Target, the chromosome partitioning protein ParB from Machinavirus: MGTYREGPESTVTHRSHDYSVDALLDIAERHSLVQIPVSRIEWILNETTLDDERVKNADTDYPIIVLHEGSLYIVLDGAHRLAKAVAEGRDTIAAKILVPANLPKPVR

Starting antibody Fv, with each chain numbered sequentially: VH: QVQLVQSGAEVRKPGASVKVSCKASGDNFSKIAISWVRQAPGQGLEWMGSIFLLYGMRAYAQKFQGRVTITADESTSTAYMELSSLRSEDTAIYYCARGDELDPEIDSWGKGTLVTVSS VL: DIQMTQSPSTLSASIGDRVTITCRASEGIEEYLAWYQQKPGKAPKLLIYKGSNLHSGAPSRFSGSGSGTDFTLTISSLQPDDFATYYCQQYYTPRFTFGGGTKLEIK

A model of the two together, with the target as the first chain:
């Protein structure tokens, strides 16, 4: 179960490892901005606890970070931005796509 | 090669819940996806939800969101599907089905569990 | 959710016929489509995955084609064992959906 944590050090859990969001953002800077179908990734929102005010205030100018593994796109960062895009009825969302080889060393 | 062994037939009254089990034989339980698909008498296949064990994630069909819960116990290599607030329309054969960790198309099916909802 | 529309719902054919069944997705699903065969009283079994790849347990007379929204299952020369119901299924998103099925009957 993936968990978002607010605070001085944000992390995301993937396959029993915790990754620094700051580290993911640093890696993603080198990746191309692409548009991906919202329908491909919105399913994650059923597994994510979201804050309505954060969704309302999310800035979709910042691309989300997704991991492409097998046939799945897994949101590593930007769940509130994705939720805003869904609420606005968007067909696509701006993203940076990582593959497993791109992941940084986990913090845990 | 891989066998999926499901629990036996169930009879329930409307308003009750039912929990069906699906034990996977073979290795790599932690790296597979288990899907639950039902088929009412004379009807087509209807996907209910899946658990992706490698990721610890679940997906549910919109129709069943809020009524279905899919879980797994890695120590026994068993997945479970629980359907609550049963109605007569929930009478069906419930299949568990297995997909590969990276290619989740279904390549193995259990024999199905008949759930009958009647007053 | 992505809707999958199969046609025809019922098809009558004779042994030796070439049979074509179609499946249309409500939005683009690339090649992430599977075909299943189901006989009465039995669980379904996989025939084709990723649009066109024959599953190792399926006879070579079965083939799949298509990408995007339009997909076809073809049986090149119908055999007695092929009278069954066929389902397509998308796995482009983790919220899988099945087509309504095509029942293939003897003429």
């Amino acid at each position: 179960m993936g968990t978002y944590r607010e605070g001085p050090e944000s992390t995301v859990t993937h396959r029993s490892h915790d990754y620094s969001v700051d580290a993911l953002l640093d890696i993603a800077e080198r990746h191309s901005l692409v548009q991906i179908p919202v329908s491909r990734i919105e399913w994650i929102l059923n597994e994510t606890t979201l804050d309505d005010e954060r969704v309302k205030n999310a800035d979709t100018d910042y691309p989300i970070i997704v991991l492409h593994e097998g046939s799945l796109y897994i949101v590593l960062d930007g769940a509130h931005r994705l939720a805003k895009a869904v609420a606005e009825g968007r067909d696509t969302i701006a993203a940076k796509i990582l593959v497993p080889a791109n992941l940084p060393k986990p913090v845990r | 090669q891989v066998q999926l062994v499901q629990s036996g037939a169930e009879v329930r009254k409307p308003g009750a819940s039912v929990k069906v089990s699906c034990k996977a034989s073979g290795d790599n339980f932690s790296k597979i996806a288990i899907s639950w698909v039902r088929q009412a008498p004379g009807q087509g296949l209807e996907w209910m939800g899946s658990i992706f064990l490698l990721y610890g994630m679940r997906a549910y069909a919109q129709k069943f969101q809020g009524r279905v819960t899919i879980t797994a116990d890695e120590s026994t290599s068993t997945a479970y599907m629980e359907l609550s607030s049963l109605r007569s329309e929930d009478t069906a054969i419930y299949y568990c089905a297995r997909g590969d960790e990276l290619d989740p198309e279904i390549d193995s099916w259990g024999k199905g569990t008949l759930v009958t909802v009647s007053s | 959710d992505i809707q999958m529309t199969q046609s025809p719902s019922t098809l009558s054919a004779s042994i030796g016929d070439r049979v074509t069944i179609t499946c249309r997705a409500s939005e683009g699903i690339e090649e992430y489509l599977a075909w299943y065969q189901q006989k009465p009283g039995k669980a379904p079994k996989l025939l084709i995955y990723k649009g066109s790849n024959l599953h190792s347990g399926a006879p070579s007379r079965f083939s799949g084609s298509g990408s995007g929204t339009d997909f076809t299952l073809t049986i090149s020369s119908l055999q007695p064992d092929d009278f069954a119901t066929y389902y397509c299924q998308q796995y482009y998103t983790p919220r899988f959906t099945f087509g309504g099925g095509t029942k293939l009957e003897i003429k």

All structures and binding effects described here were predicted by computation, and none was measured.

## Variant 1

Light Pro94→Ile, in CDR-L3, ranked worse than the starting sequence. The proline had rested against target Trp43 and Leu72, whereas the mutant could not be placed reliably on the target. Isoleucine is also hydrophobic, so proline's compact ring or its restraint on the backbone probably mattered.

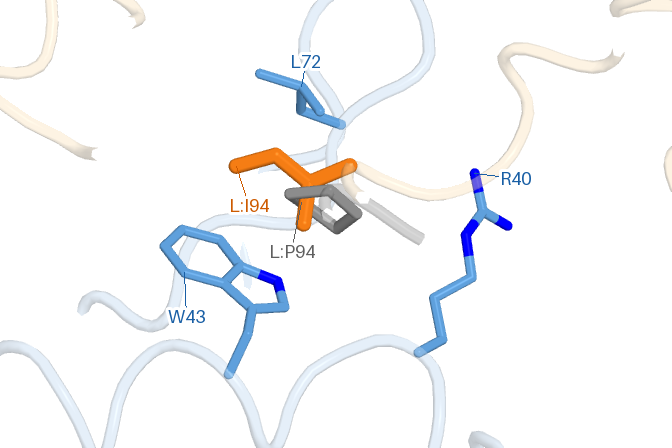
Light Pro94→Ile near target Arg40, Trp43 and Leu72, with the old side chain gray, the new one orange and target residues blue. Only one of the repeated predictions is pictured each time, with dashes for its possible hydrogen bonds; the description keeps to bonds found in a majority of the models.

## Variant 2

Heavy Pro104→Leu, in CDR-H3, had a positive predicted effect. Proline had only grazed target Ser71, while leucine lay against both Ser71 and Leu72. The longer side chain likely buried more nonpolar surface. This variant became the parent sequence.

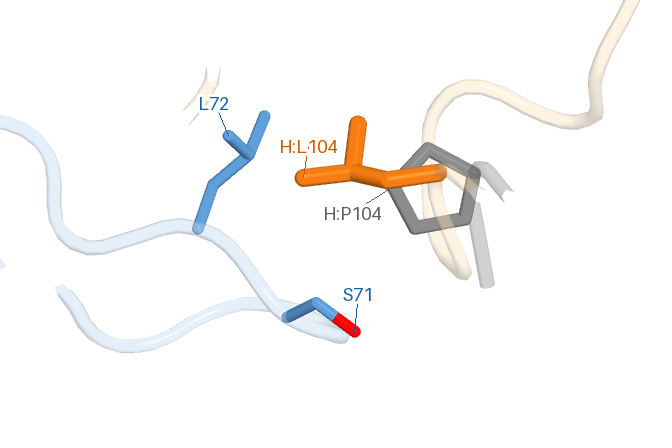
Heavy Pro104→Leu beside target Ser71 and Leu72.

## Variant 3

Heavy Tyr55→Gln with light Pro94→Thr was strongly disfavored by the calculation, and no dependable complex emerged. In the parent sequence, the CDR-H2 tyrosine covered target His14, Arg15, Glu69, Leu72 and Ile74. Both mutations replaced a well-seated ring with a polar side chain, and their shares of the loss could not be separated.

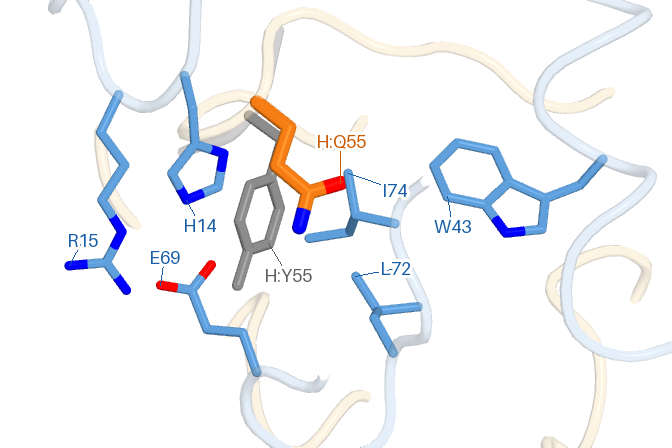
Heavy Tyr55→Gln among target His14, Arg15, Trp43, Glu69, Leu72 and Ile74.

## Variant 4

Heavy Leu102→Val with light Thr93→Ser left the ranking essentially unchanged. The shorter valine gave up packing against target Glu69 and Gly70 but kept its backbone hydrogen bonds to Ser71. The serine bonded to the backbone of target Ser39, which threonine had hardly reached. Gains and losses may have balanced, and neither mutation was kept.

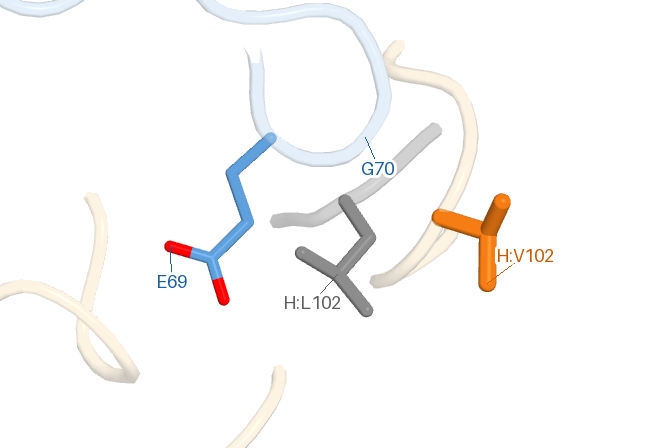
Heavy Leu102→Val next to target Glu69 and Gly70.

## Variant 5

Light Tyr32→Met, in CDR-L1, was neutral in the calculation. Tyrosine had only brushed target Arg40 and Ser71, and methionine found no lasting contact. The ring apparently contributed little, and the parent sequence stood.

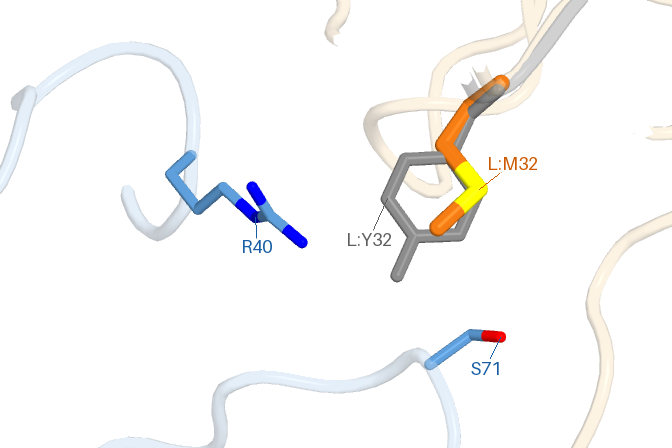
Light Tyr32→Met near target Arg40 and Ser71.

## Variant 6

Heavy Leu102→Ile with light Pro94→Glu was expected to give a weaker binder. The antibody shifted on the target: the isoleucine lacked leucine's backbone bonds to target Ser71, and the glutamate touched target Trp43 but not Leu72. Heavy Phe52 gained contact with that pair, while heavy Leu104 left Ser71. A charge on the hydrophobic patch was a plausible cause, though neither mutation was tested alone.

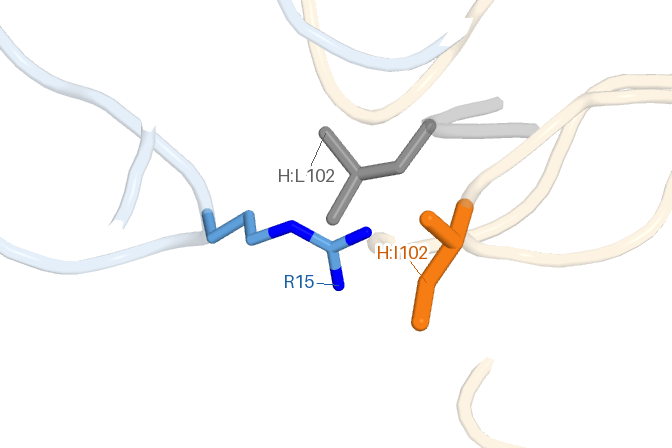
Heavy Leu102→Ile near target Arg15, with the old binder laid onto the new pose.

## Variant 7

Light Tyr92→Phe, in CDR-L3, ranked level with the parent sequence and was not adopted. Phenylalanine preserved both the packing and the backbone hydrogen bond with target Arg40, suggesting that the hydroxyl was dispensable. A bond from heavy Gln65 to target Asn46 disappeared without evident cost.

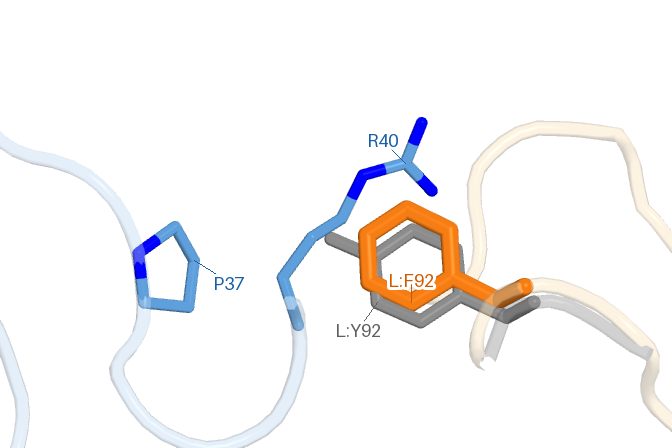
Light Tyr92→Phe beside target Pro37 and Arg40.

## Variant 8

For heavy Leu54→Trp with light Arg95→His, the predicted effect was negative. Tryptophan added target Leu72 to leucine's contact with Arg15, but neighboring heavy Tyr55 came away from target His14, Arg15 and Glu69 and met Trp43. Histidine stayed on target Trp43 without arginine's hydrogen bond to Asn46. The bulky tryptophan may have displaced the tyrosine, although the histidine could also have contributed.

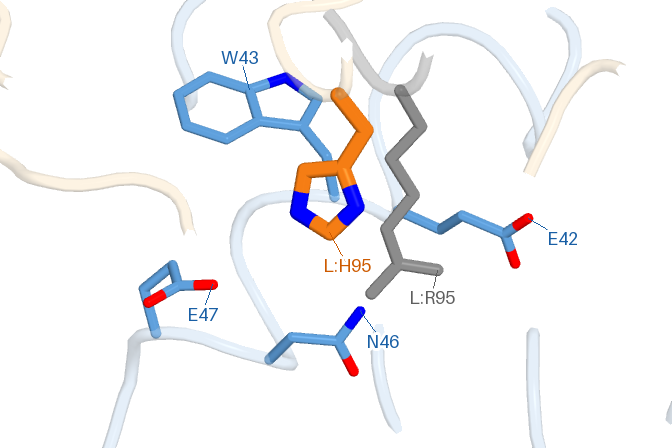
Light Arg95→His with target Glu42, Trp43, Asn46 and Glu47.

## Variant 9

Light Pro94→Ser with light Arg95→Lys ranked far worse, yielding no trustworthy binding arrangement. These adjacent residues had both leaned on target Trp43, with the arginine also bonding to Asn46. Lysine conserves the charge, whereas serine offers neither proline's rigidity nor its nonpolar surface, making serine the likelier cause.

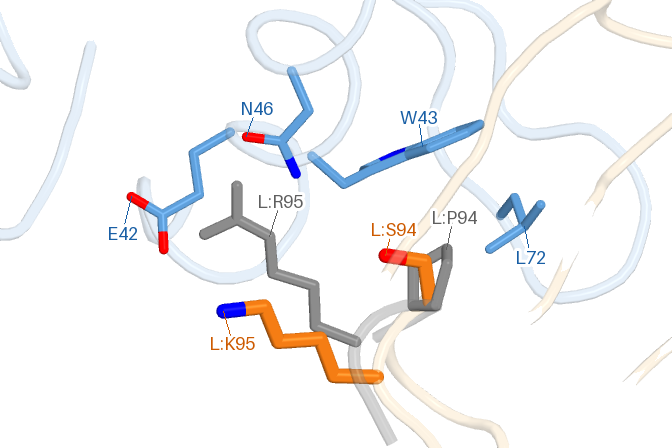
Light Pro94→Ser and Arg95→Lys near target Glu42, Trp43, Asn46 and Leu72.

## Variant 10

The calculation heavily disfavored heavy Tyr55→Arg with light Pro94→Met, and the complex could not be modelled with confidence. Arginine put a positive charge where the aromatic ring had lain against target Arg15, Leu72 and Ile74. Flexible methionine replaced the proline on target Trp43. Either mutation could have unsettled the interface.

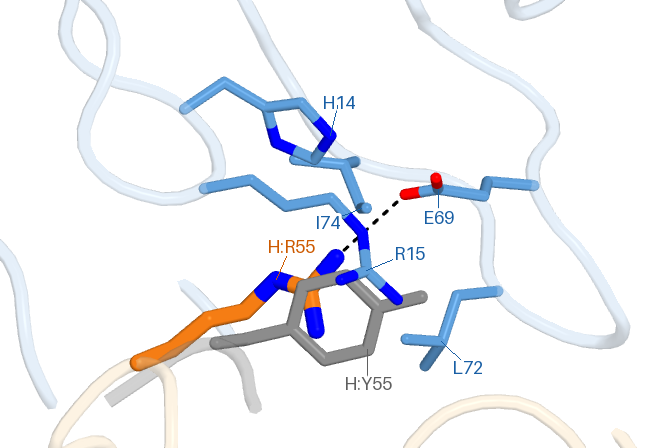
Heavy Tyr55→Arg among target His14, Arg15, Glu69, Leu72 and Ile74.

## Variant 11

Light Arg95→Lys alone made no appreciable difference to the ranking and was not kept. Lysine's long side chain still lay on target Trp43, although the hydrogen bond to Asn46 was gone. That bond therefore seemed expendable, and the loss in variant 9 pointed more firmly to light Pro94→Ser.

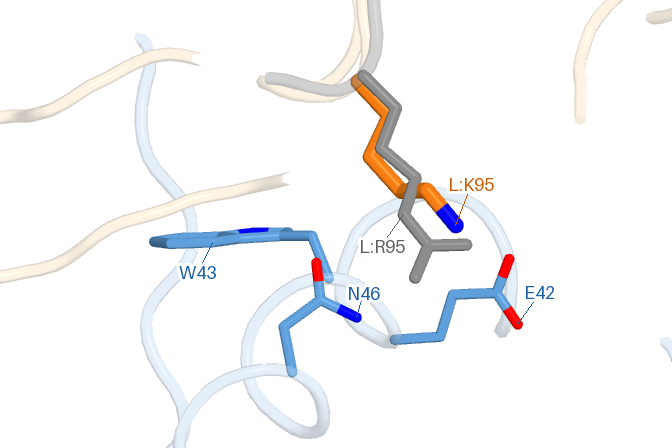
Light Arg95→Lys beside target Glu42, Trp43 and Asn46.

## Variant 12

Heavy Leu54→Ile with heavy Tyr55→Phe was expected to bind about as well as the parent sequence, which was retained. Isoleucine stayed against target Arg15, and phenylalanine covered the same target residues as tyrosine. The aromatic ring appeared to matter more than its hydroxyl.

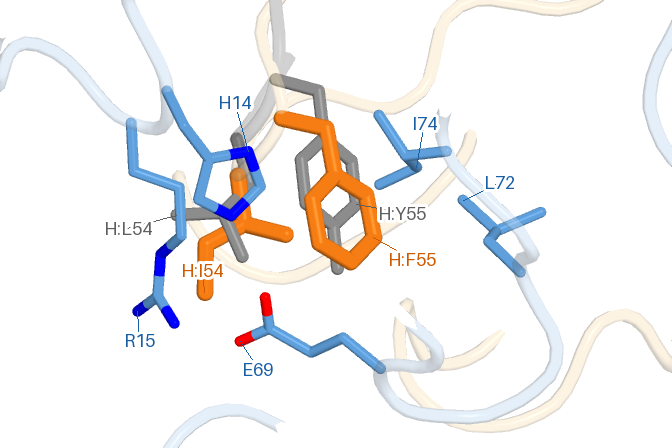
Heavy Tyr55→Phe and Leu54→Ile with target His14, Arg15, Glu69, Leu72 and Ile74.

## Variant 13

Light Glu27→Ser, in CDR-L1, was neither favored nor disfavored. Glutamate had hydrogen-bonded to target Ser39, while the shorter serine made no persistent contact. That bond was probably worth little, as is common where water competes for polar groups. The parent sequence remained unchanged.

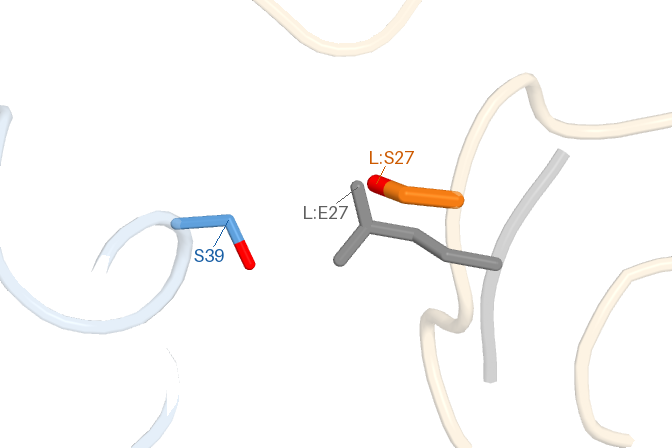
Light Glu27→Ser near target Ser39.

## Variant 14

Heavy Met57→Ile with light Pro94→Arg had a large negative predicted effect, leaving the antibody's position uncertain. The CDR-H2 methionine had stretched across target Trp43, Ile44 and Ile74, which a shorter, branched residue might struggle to do. However, every other variant lacking light Pro94 had also ranked worse, so the arginine could have been sufficient.

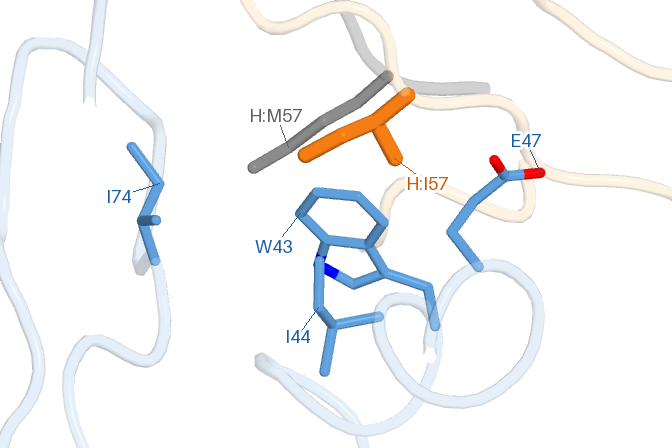
Heavy Met57→Ile with target Trp43, Ile44, Glu47 and Ile74.

## Variant 15

With light Tyr92→Glu, the ranking held about steady. Glutamate traded the backbone hydrogen bond to target Arg40 for a salt bridge and also touched target Tyr73. Meanwhile, light Arg95 lost target Trp43 and Asn46, and heavy Leu104 lost target Ser71. These losses may have offset the charge pairing, and the mutation was not carried forward.

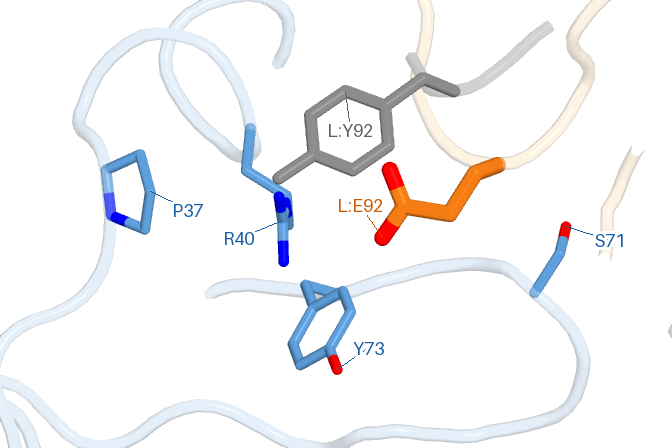
Light Tyr92→Glu among target Pro37, Arg40, Ser71 and Tyr73.

## Variant 16

Heavy Met57→Lys with heavy Glu101→Ser was expected to be a stronger binder. Lysine kept contact with target Trp43 and Ile44 but not Ile74, while the CDR-H3 serine, like the glutamate before it, only skimmed target Leu72. Light Glu30 and Tyr92 gained a salt bridge and a hydrogen bond, respectively, to target Arg40.

The contacts at the mutated positions did not explain the gain. Both mutations made the antibody more positive, which might suit a site containing target Glu47 and Glu69. The pair entered the parent sequence together.

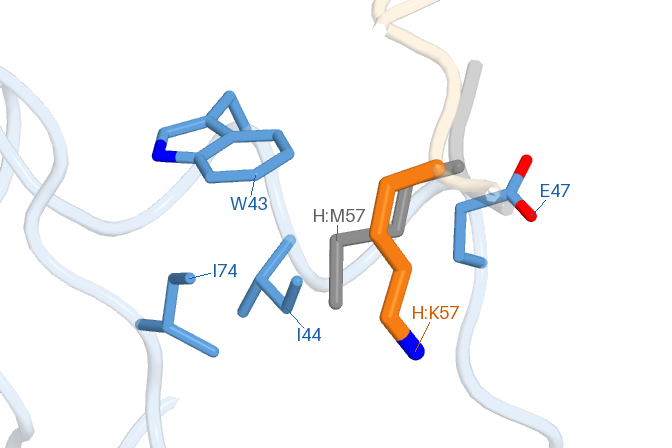
Heavy Met57→Lys with target Trp43, Ile44, Glu47 and Ile74.

## Variant 17

Heavy Asp103→Ser with light Thr93→Ser was favored by the calculation. In CDR-H3, the new serine hydrogen-bonded through its backbone to target Ser71, which aspartate had scarcely contacted. The light-chain serine exchanged packing on target Arg40 for a bond to the backbone of Ser39. Heavy Tyr55 gained a bond to the backbone of target Glu69, while light Tyr92 lost its hydrogen bonds to target Arg40.

Smaller side chains may have let the loops settle closer. Light Thr93→Ser had appeared in the neutral variant 4, but with a different partner and parent sequence, so neither mutation could be credited alone. Both were kept.

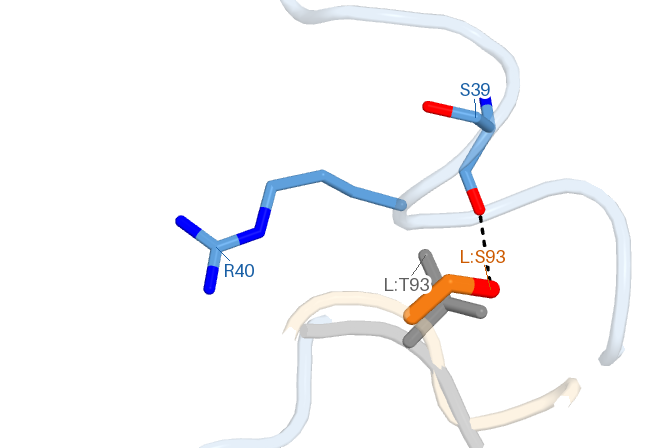
Light Thr93→Ser beside target Ser39 and Arg40.

## Final sequence and the target's preferences

Variant 17 was the best design overall: VH: QVQLVQSGAEVRKPGASVKVSCKASGDNFSKIAISWVRQAPGQGLEWMGSIFLLYGKRAYAQKFQGRVTITADESTSTAYMELSSLRSEDTAIYYCARGDSLSLEIDSWGKGTLVTVSS VL: DIQMTQSPSTLSASIGDRVTITCRASEGIEEYLAWYQQKPGKAPKLLIYKGSNLHSGAPSRFSGSGSGTDFTLTISSLQPDDFATYYCQQYYSPRFTFGGGTKLEIK

It carried heavy Met57→Lys, Glu101→Ser, Asp103→Ser and Pro104→Leu, plus light Thr93→Ser. It ranked far better than the starting sequence, and its interface was predicted with moderate confidence.

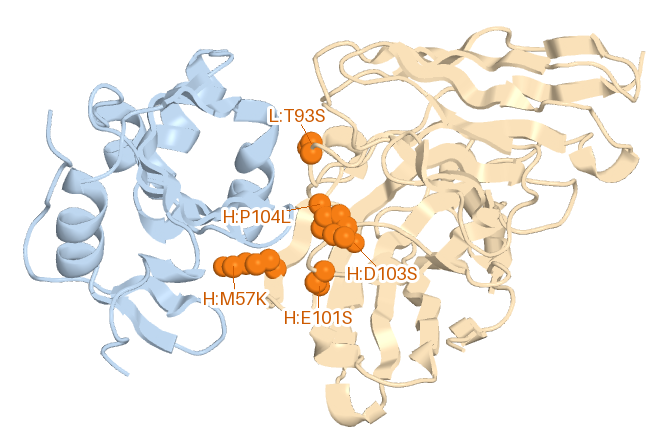
The whole final complex, with the target pale blue, the binder pale orange and side chains that differ from the start as orange spheres.

The predictions favored covering the hydrophobic surface around target Trp43 and Leu72, with proline at light 94, leucine at heavy 104 and an aromatic ring at heavy 55. Lysine served at heavy 57 and light 95, presumably through its long nonpolar stem. Leucine or isoleucine at heavy 54 suited target Arg15.

Around this core, the best design held target Ser71 through the backbone of heavy 102 and 103, and Ser39 through light Ser93. Salt bridges joined heavy Arg58 to target Glu47, light Glu30 to target Arg40, and light Arg95 to target Glu42. Serines in place of the acidic residues at heavy 101 and 103 were favored, each as part of a pair. Light 27, 32 and 92 tolerated the mutations tried without a gain.

Above all, the predictions argued against replacing light Pro94. Glutamine or arginine at heavy 55, isoleucine at heavy 57 or 102, tryptophan at heavy 54 and histidine at light 95 also called for caution, although each appeared only in a disfavored double mutant.